Fitting a nanobody to a hemerythrin-like domain

A surface that mixes oily and charged side chains poses an awkward problem. Covering the oily parts pays, but it can also strip water from neighbouring charges, which then need new partners. The target here, a hemerythrin-like domain-containing protein from Cystobacterineae, offered such a site, with leucine, isoleucine and methionine set among glutamate and lysine on helices and adjoining loops.

The target sequence was: MDAIAMLKQQHQEVDELFDRIQKADADERITLLGQVSEKLTLHATIEERHFYPFCMRMGIQDMVDRSLQEHAEVKQLIADILQMKRHDPRLMQDTMKLMKSVQEHVKEEENVLFPRLTSVASEGDLGTVAMEMQRTMDEMSQQELLKMAEYEGSTVMP

The starting binder, a 126-residue nanobody, was: QVQLVESGGGLVQAGGSLRLSCAASGLNDGFQRIAWFRRAPGKEREFVAAISPSDDKTYYADSVKGRFTISRDHAKNTVSLQMNSLRPEDTAVYYCAAINLFNSLLGSGLDKYDYWGQGTRVTVSA

Backbone model:
């Protein structure tokens, strides 16, 4: 699976999560927001570390700069949502804002960025970038385990 | 405010089983990762198991892998630790703790567990 196919699959998974979020009750929506936030954060990380640097080497700086700004906006929305109390009246408003921002970002990537990249990139290069992206996803899973075993601070202990 | 209450501890013979429960309540419980820790007498607290709410991934310390299973019941808003094939070295006070997903996903450095239960004692006799 090449880098573009991998990213498109992740876009589809996120879109399906947002559809479920809109249909869910309050409790299920909270769980799904955690899931989509994790997927979006991982997705942005592999793009920033591997995919976008590759796009820049292929001459697509203008779209990468905009995409990075959009990632910062999405991360801020995720940060705001993940710090809200369960019954915060802003939760659904910010969820819809997050969804719209992600959907617009995805459309630009799939309709403009990816076609521009395929016009100049080889299948071999796209395969190599996909392997780098997969390695980072695997490493992040291992790093989460290490972080859980090593922790900072506590509010209650004897 | 998040509150964590453990239950299910007790005395059991080696080779036996126990099921611990962590009842979580509060406004951000769906945005929390729940972990179990334990402290044996005279030792430092150590990680046991964790479950992520976002993708149902489970994480285990090597010493309990294959014997313990962490699970979540969304209807009851509880996290359970099924402990099988118990050994005397599993004797400890078991604590559940919670970390906000923001710190896990967007923060840096070590995980910070802001909320801790009071613990439930597990004693495994030879």
């Amino acid at each position: 699976m090449d880098a573009i196919a991998m990213l498109k699959q992740q876009h589809q998974e996120v879109d399906e999560l947002f559809d479920r979020i809109q249909k869910a009750d309050a409790d299920e929506r909270i769980t799904l927001l955690g899931q989509v936030s994790e997927k979006l954060t991982l997705h942005a990380t592999i793009e920033e570390r591997h995919f976008y640097p590759f796009c820049m080497r292929m001459g697509i700086q203008d779209m990468v700069d905009r995409s990075l700004q959009e990632h910062a906006e999405v991360k801020q929305l995720i940060a705001d949502i993940l710090q809200m109390k369960r019954h915060d009246p802003r939760l659904m408003q910010d969820t819809m804002k997050l969804m719209k921002s992600v959907q617009e970002h995805v459309k630009e990537e799939e309709n403009v960025l990816f076609p521009r990249l395929t016009s100049v990139a080889s299948e071999g290069d796209l395969g190599t970038v996909a392997m780098e992206m997969q390695r980072t996803m695997d490493e992040m899973s291992q790093q989460e385990l290490l972080k859980m075993a090593e922790y900072e601070g506590s509010t209650v202990m004897p | 405010q998040v509150q964590l209450v453990e239950s299910g501890g007790g005395l059991v013979q080696a080779g036996g089983s126990l099921r611990l429960s962590c009842a979580a309540s509060g406004l951000n419980d769906g945005f929390q990762r729940i972990a179990w820790f334990r402290r044996a007498p005279g030792k430092e607290r150590e990680f046991v198991a964790a479950i992520s709410p976002s993708d149902d991934k489970t994480y285990y310390a090597d010493s309990v892998k294959g014997r313990f299973t962490i699970s979540r019941d969304h209807a009851k808003n509880t996290v359970s630790l099924q402990m099988n094939s118990l050994r005397p070295e599993d004797t400890a006070v078991y604590y559940c703790a919670a970390i906000n997903l923001f710190n896990s996903l967007l923060g840096s450095g070590l995980d910070k567990y802001d909320y801790w239960g009071q613990g439930t004692r597990v004693t495994v006799s030879a």

Nothing was measured at the bench, and all structures and effects on binding were a model's predictions. Residues are numbered sequentially along each chain, without an antibody numbering scheme. Each design made one swap in the incumbent, the best binder so far, within one of its binding loops, CDR1, CDR2 or CDR3.

The first design made the swap Gly30→Glu in CDR1, where glycine only grazed the target's Ile30 and Arg86. Against the target, the glutamate form was predicted to perform far worse than the incumbent. The model could not place it with confidence. The loop may have needed glycine's backbone freedom, or lacked room for a charged side chain beside the target's Ile30.

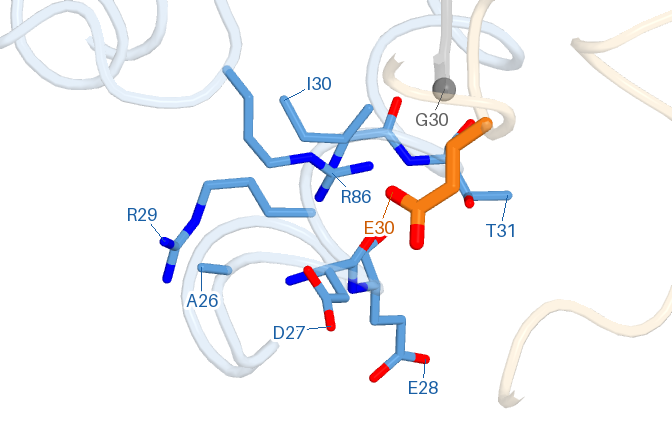
Gly30→Glu overlaid on the earlier pose near target Ile30, Thr31 and Arg86, with the old side chain gray, the new one orange and target residues blue. These views use one predicted model apiece and draw its polar contacts as dashes; the text follows the consensus of the predictions, so the two can differ.

Next door came Phe31→Tyr. The phenylalanine nestled against the target's Ile30, Leu33, Gly34, Ile81 and Leu82. Given this swap, the model expected greatly diminished binding, and it found no dependable arrangement for the complex. Tyrosine adds only a hydroxyl, but burying that group among hydrocarbon side chains probably cost both space and favorable contact with water.

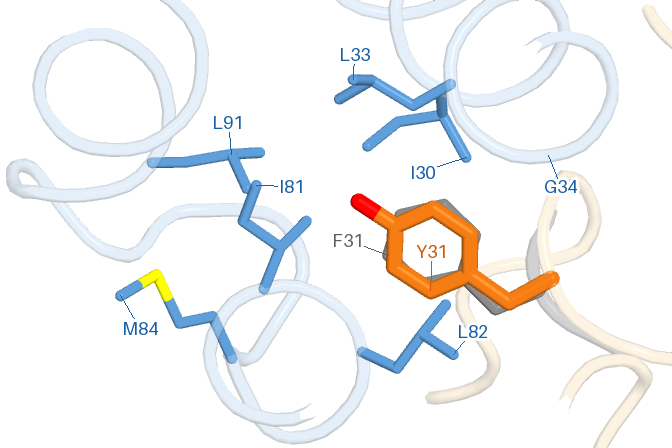
Phe31→Tyr among target Ile30, Leu33, Ile81 and Leu82.

In CDR2, Tyr59→Trp replaced a ring that lay on the target's Leu145 and Met148. With tryptophan there, predicted affinity fell. No reliable structure emerged to show why, though the broader ring may have fitted poorly against this helix.

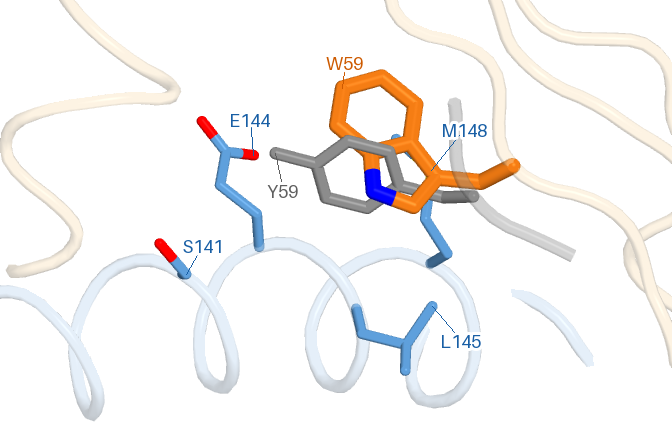
Tyr59→Trp beside target Ser141, Glu144, Leu145 and Met148.

Asp111→Gly removed a CDR3 side chain that rested against the target's Lys147 and formed a salt bridge with it. The aspartate's backbone also hydrogen-bonded to that of target Glu152. In the model, the glycine form performed better than the incumbent and took its place.

Gly111 itself only brushed the target's Tyr151, but new hydrogen bonds ran from binder Asn28 to the backbone of target Arg86, from binder Ser52 to target Glu38, and from the backbone of binder Pro53 to target Gln35. The salt bridge between binder Asp29 and target Arg86 disappeared, along with some CDR3 packing. A more flexible loop may have let the whole nanobody settle differently, a reminder that a salt bridge is not always worth keeping.

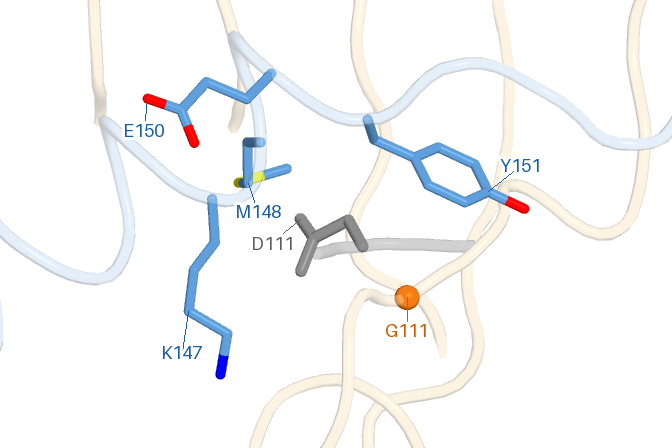
Asp111→Gly near target Lys147, Met148, Glu150 and Tyr151.

With Gly111 carried forward, Ser54→Glu changed a CDR2 residue whose backbone hydrogen-bonded to the target's Glu38. The model expected weaker binding. The glutamate lay against target Gly34, Gln35 and Glu38 and made a backbone hydrogen bond to Gln35, but it also brought its negative charge close to that of Glu38. Repulsion likely outweighed the added packing, and the binder's Asn28 lost contacts as well.

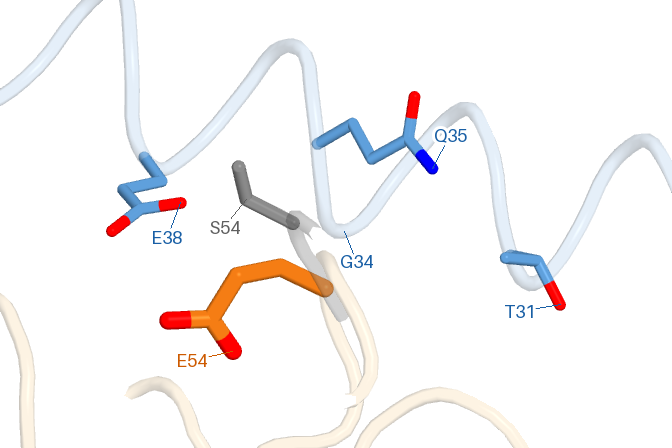
Ser54→Glu beside target Gly34, Gln35 and Glu38.

Lys112→Val shortened a CDR3 side chain that leaned on the target's Ser154. When the binder carried valine, its computed affinity dropped steeply. The new residue scarcely reached target Thr155, and the small contact changes elsewhere did not explain so large a loss.

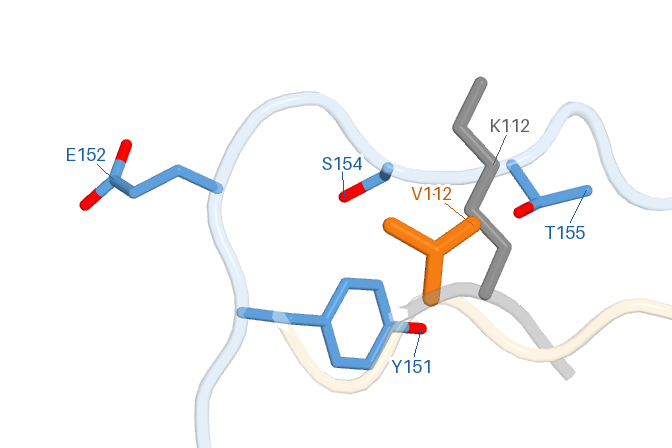
Lys112→Val near target Glu152, Ser154 and Thr155.

Lys112→Trp put a large aromatic ring in place of the same lysine beside target Ser154. This form was predicted to fare far worse than the incumbent, and its position on the target was uncertain. Valine and tryptophan differ greatly in size, so the shared trouble may have been the loss of a flexible, positive side chain near the target's Glu152.

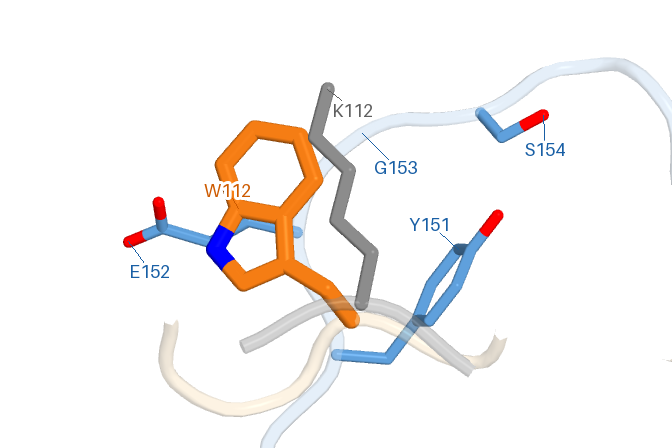
Lys112→Trp near target Tyr151, Glu152 and Ser154.

Back in CDR2, Pro53→Leu replaced a proline that sat against the target's Gly34, Gln35 and Glu38, with a backbone hydrogen bond to Gln35. Given leucine, the model expected greatly improved binding. This design, carrying both Leu53 and Gly111, became the incumbent.

The leucine made no lasting contact with the target. Instead, its neighbour Ser54 took over the packing on target Gly34 and Gln35 and the backbone bond to Gln35. The binder's Arg33 gave up some packing, and its Ser52 lost the hydrogen bond to target Glu38. Since proline's ring restricts the backbone, the benefit plausibly came from letting CDR2 adopt a better-fitting shape.

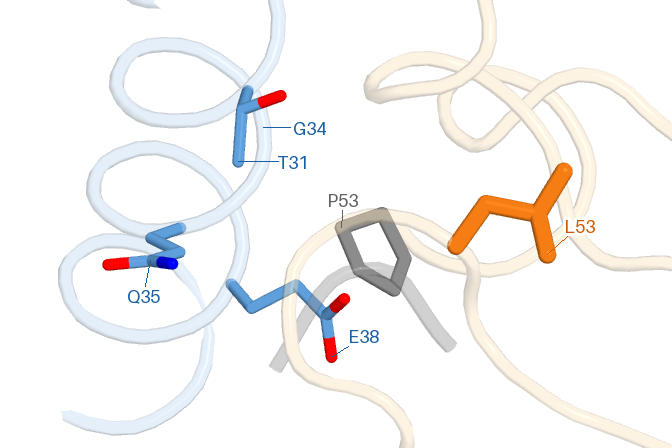
Pro53→Leu beside target Gly34, Gln35 and Glu38.

Leu101→Lys altered a CDR3 residue that packed against the target's Gly34, Glu38 and Leu82. With lysine in place, predicted affinity fell sharply, and the model offered no trustworthy complex. Although target Glu38 was a possible charge partner, this spot probably needed a branched, nonpolar side chain to cover target Leu82.

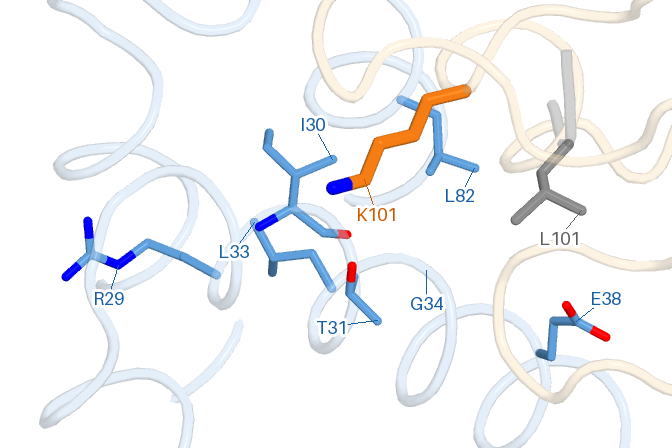
Leu101→Lys overlaid on the earlier pose near target Gly34, Glu38 and Leu82.

Lys112→Tyr returned to the CDR3 lysine, which now only skimmed the target's Glu152 and Ser154. The tyrosine form performed far worse than the incumbent in the prediction, with no well-defined placement. As with valine and tryptophan, the lysine's charge or its influence on loop shape may have mattered more than its light contacts suggested.

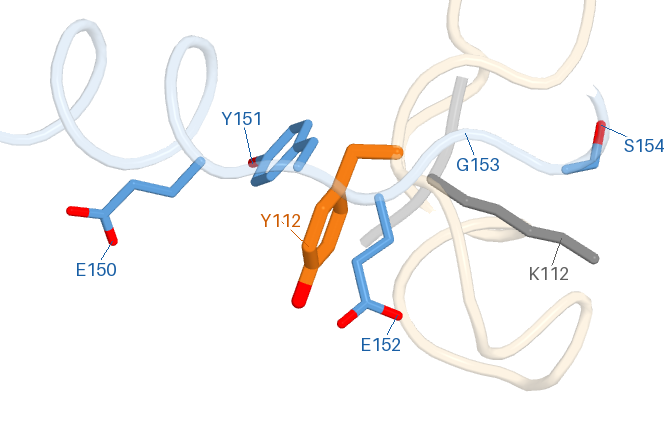
Lys112→Tyr overlaid on the earlier pose near target Glu150, Glu152 and Ser154.

One residue along, Tyr113→Met replaced a ring that lay against the target's Tyr151 and hydrogen-bonded to the backbone of its Met148. The model expected diminished binding. Methionine still touched target Tyr151 and made a backbone hydrogen bond to it, but the bond to Met148 was gone, as was the packing of binder Tyr59 on that residue. A flexible nonpolar chain apparently did only part of the tyrosine's job.

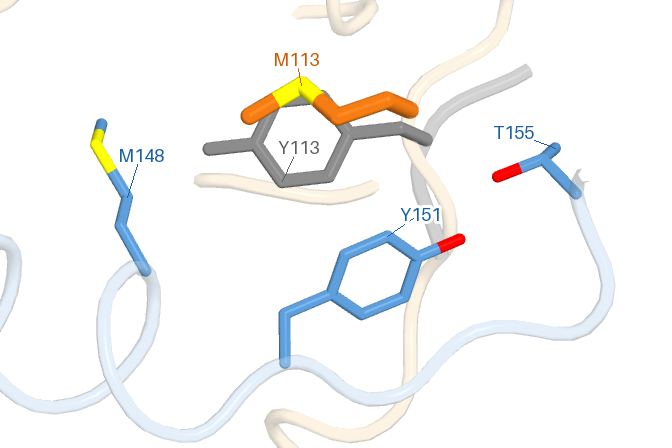
Tyr113→Met beside target Met148, Tyr151 and Thr155.

Asn28→Asp changed a CDR1 residue that touched the target's Ile30, Lys85 and Arg86 and hydrogen-bonded to the backbone at Met84 and Arg86. Once the binder carried aspartate, its modelled affinity plunged, and no convincing complex remained. The two side chains are nearly identical in shape, but only asparagine's can donate a hydrogen bond. That ability likely counted for more than a negative charge near the target's basic residues.

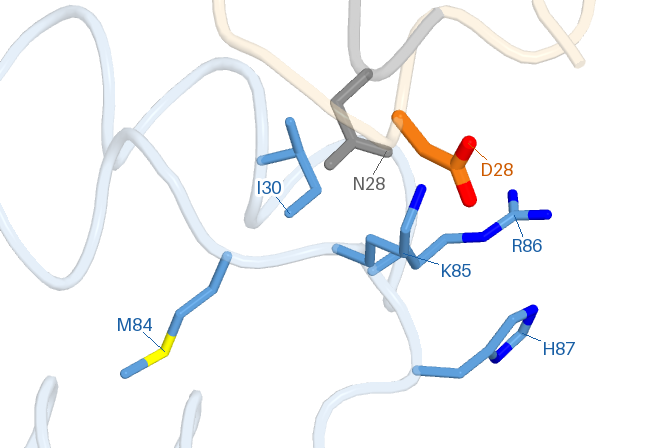
Asn28→Asp beside target Ile30, Met84, Lys85 and Arg86.

Tyr113→Arg revisited the CDR3 tyrosine that contacted target Met148 and Tyr151. The arginine form was predicted to do far worse than the incumbent and could not be reliably positioned. Together with the milder loss for methionine, this suggested that the position needed nonpolar packing and tolerated a charge poorly.

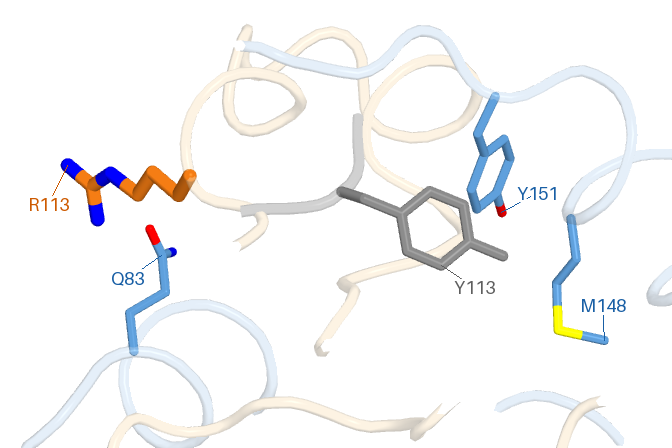
Tyr113→Arg overlaid on the earlier pose near target Gln83, Met148 and Tyr151.

Phe31→Gly removed the CDR1 ring from among the target's Ile30, Leu33, Ile81 and Leu82. Given glycine, the model expected much weaker binding and was unsure where the nanobody would sit. The swap presumably left this hydrophobic patch uncovered and may also have loosened the loop.

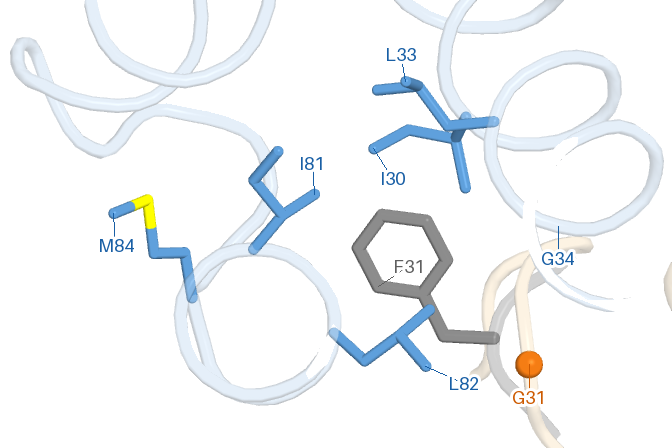
Phe31→Gly overlaid on the earlier pose among target Ile30, Leu33, Ile81 and Leu82.

Arg33→Asn replaced a CDR1 arginine that formed salt bridges with the target's Glu38 and Glu144. With asparagine, predicted affinity fell a long way. The shorter, neutral residue rested on target Met148 and bridged neither glutamate. Other contacts shifted too, with binder Asp29 gaining some and binder Asn28 losing some. The likeliest cost was leaving an acidic part of the target without its positive partner.

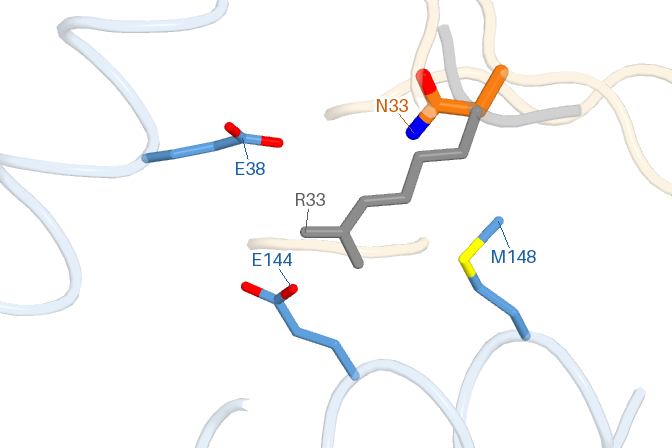
Arg33→Asn near target Glu38, Glu144 and Met148.

Phe31→Tyr then came up again, now alongside Leu53 and Gly111, with the phenylalanine seated on target Ile30, Leu33, Ile81 and Leu82. In the model, this form performed far worse than the incumbent. This time there was a structure to inspect, in which tyrosine hydrogen-bonded to the backbone of target Ile81 and kept most of the packing but lost touch with Leu33. The new bond seemingly did not repay the cost of fitting a hydroxyl into an oily pocket.

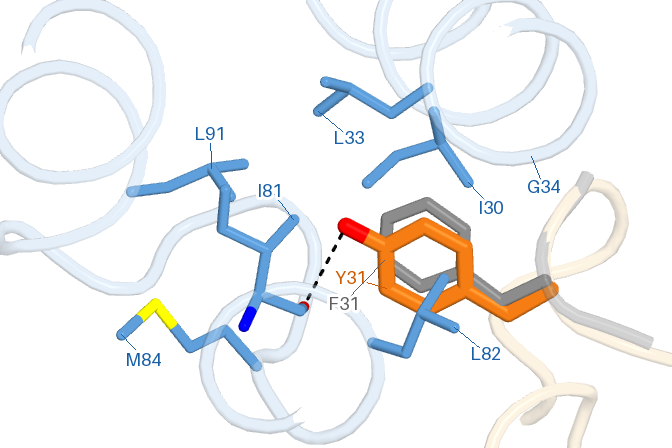
Phe31→Tyr among target Ile30, Leu33, Ile81, Leu82 and Met84.

Tyr59→Arg exchanged the CDR2 tyrosine, which by now lay on the target's Ser141, Leu145 and Met148 and hydrogen-bonded to its Glu144. The model expected binding to be greatly reduced. Arginine lay along target Leu145, Leu146 and Ala149 without forming a salt bridge to Glu144, and binder Phe47 lost its contact with Leu145. Taken with the tryptophan result, this suggested that tyrosine's particular size and hydroxyl suited the helix.

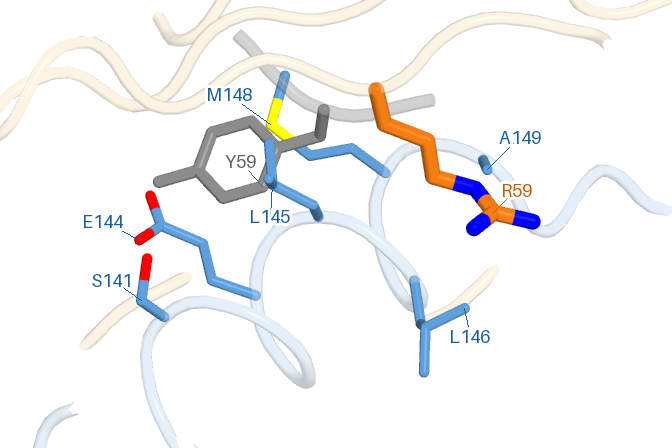
Tyr59→Arg beside target Glu144, Leu145, Leu146, Met148 and Ala149.

Ser52→Asn enlarged a CDR2 residue that made only glancing contact with the target's Glu38. With asparagine there, computed affinity dropped heavily, and the model settled on no clear binding arrangement. The serine's contacts did not explain this, though the loop may have needed a small residue to hold its shape.

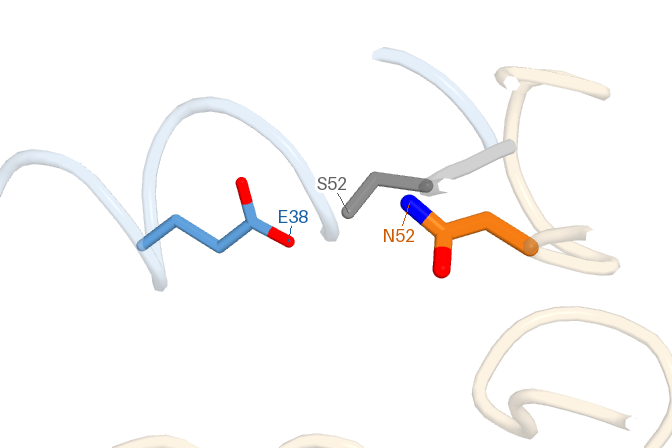
Ser52→Asn near target Glu38.

The best design overall carried Pro53→Leu and Asp111→Gly. It was predicted to bind far better than the start, and its interface was modelled with confidence.

Its sequence was: QVQLVESGGGLVQAGGSLRLSCAASGLNDGFQRIAWFRRAPGKEREFVAAISLSDDKTYYADSVKGRFTISRDHAKNTVSLQMNSLRPEDTAVYYCAAINLFNSLLGSGLGKYDYWGQGTRVTVSA

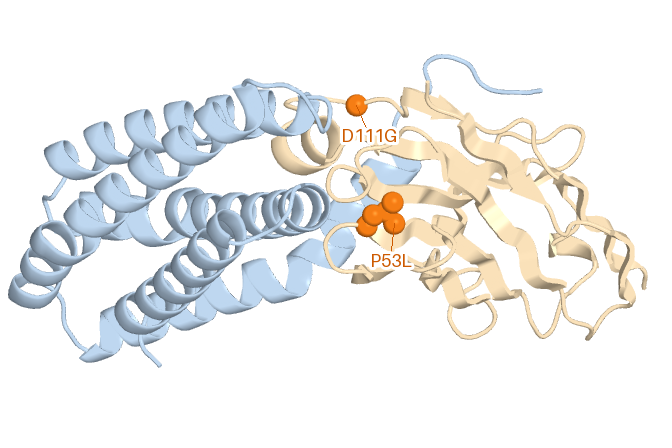
The whole final complex, with the target pale blue, the binder pale orange and the changed residues, Leu53 and Gly111, as orange spheres.

For this target, the predictions favored nonpolar cover for the patch around its Ile30, Leu33, Ile81 and Leu82, supplied by phenylalanine at binder position 31 and leucine at 101. The binder's Phe102, Leu105 and Leu106 extended that packing, though they were never varied. Around the target's Met148 and Tyr151, the preference was for tyrosines at binder positions 59 and 113, each combining a ring with a hydrogen bond. The favored polar residues were Asn28, bonding to the target's backbone, and Arg33, pairing with its Glu38 and Glu144.

The predictions also favored Leu53, Gly111, Ser52 and Lys112 in the binder, although none made much side-chain contact, so loop shape and charge probably deserve as much attention as direct packing. They argued against adding a hydroxyl or removing the ring at binder position 31, placing acids at 28, 30 or 54, and putting positive charges at 59, 101 or 113. An opposite charge nearby on the target was not enough reason to give up a side chain that already fitted.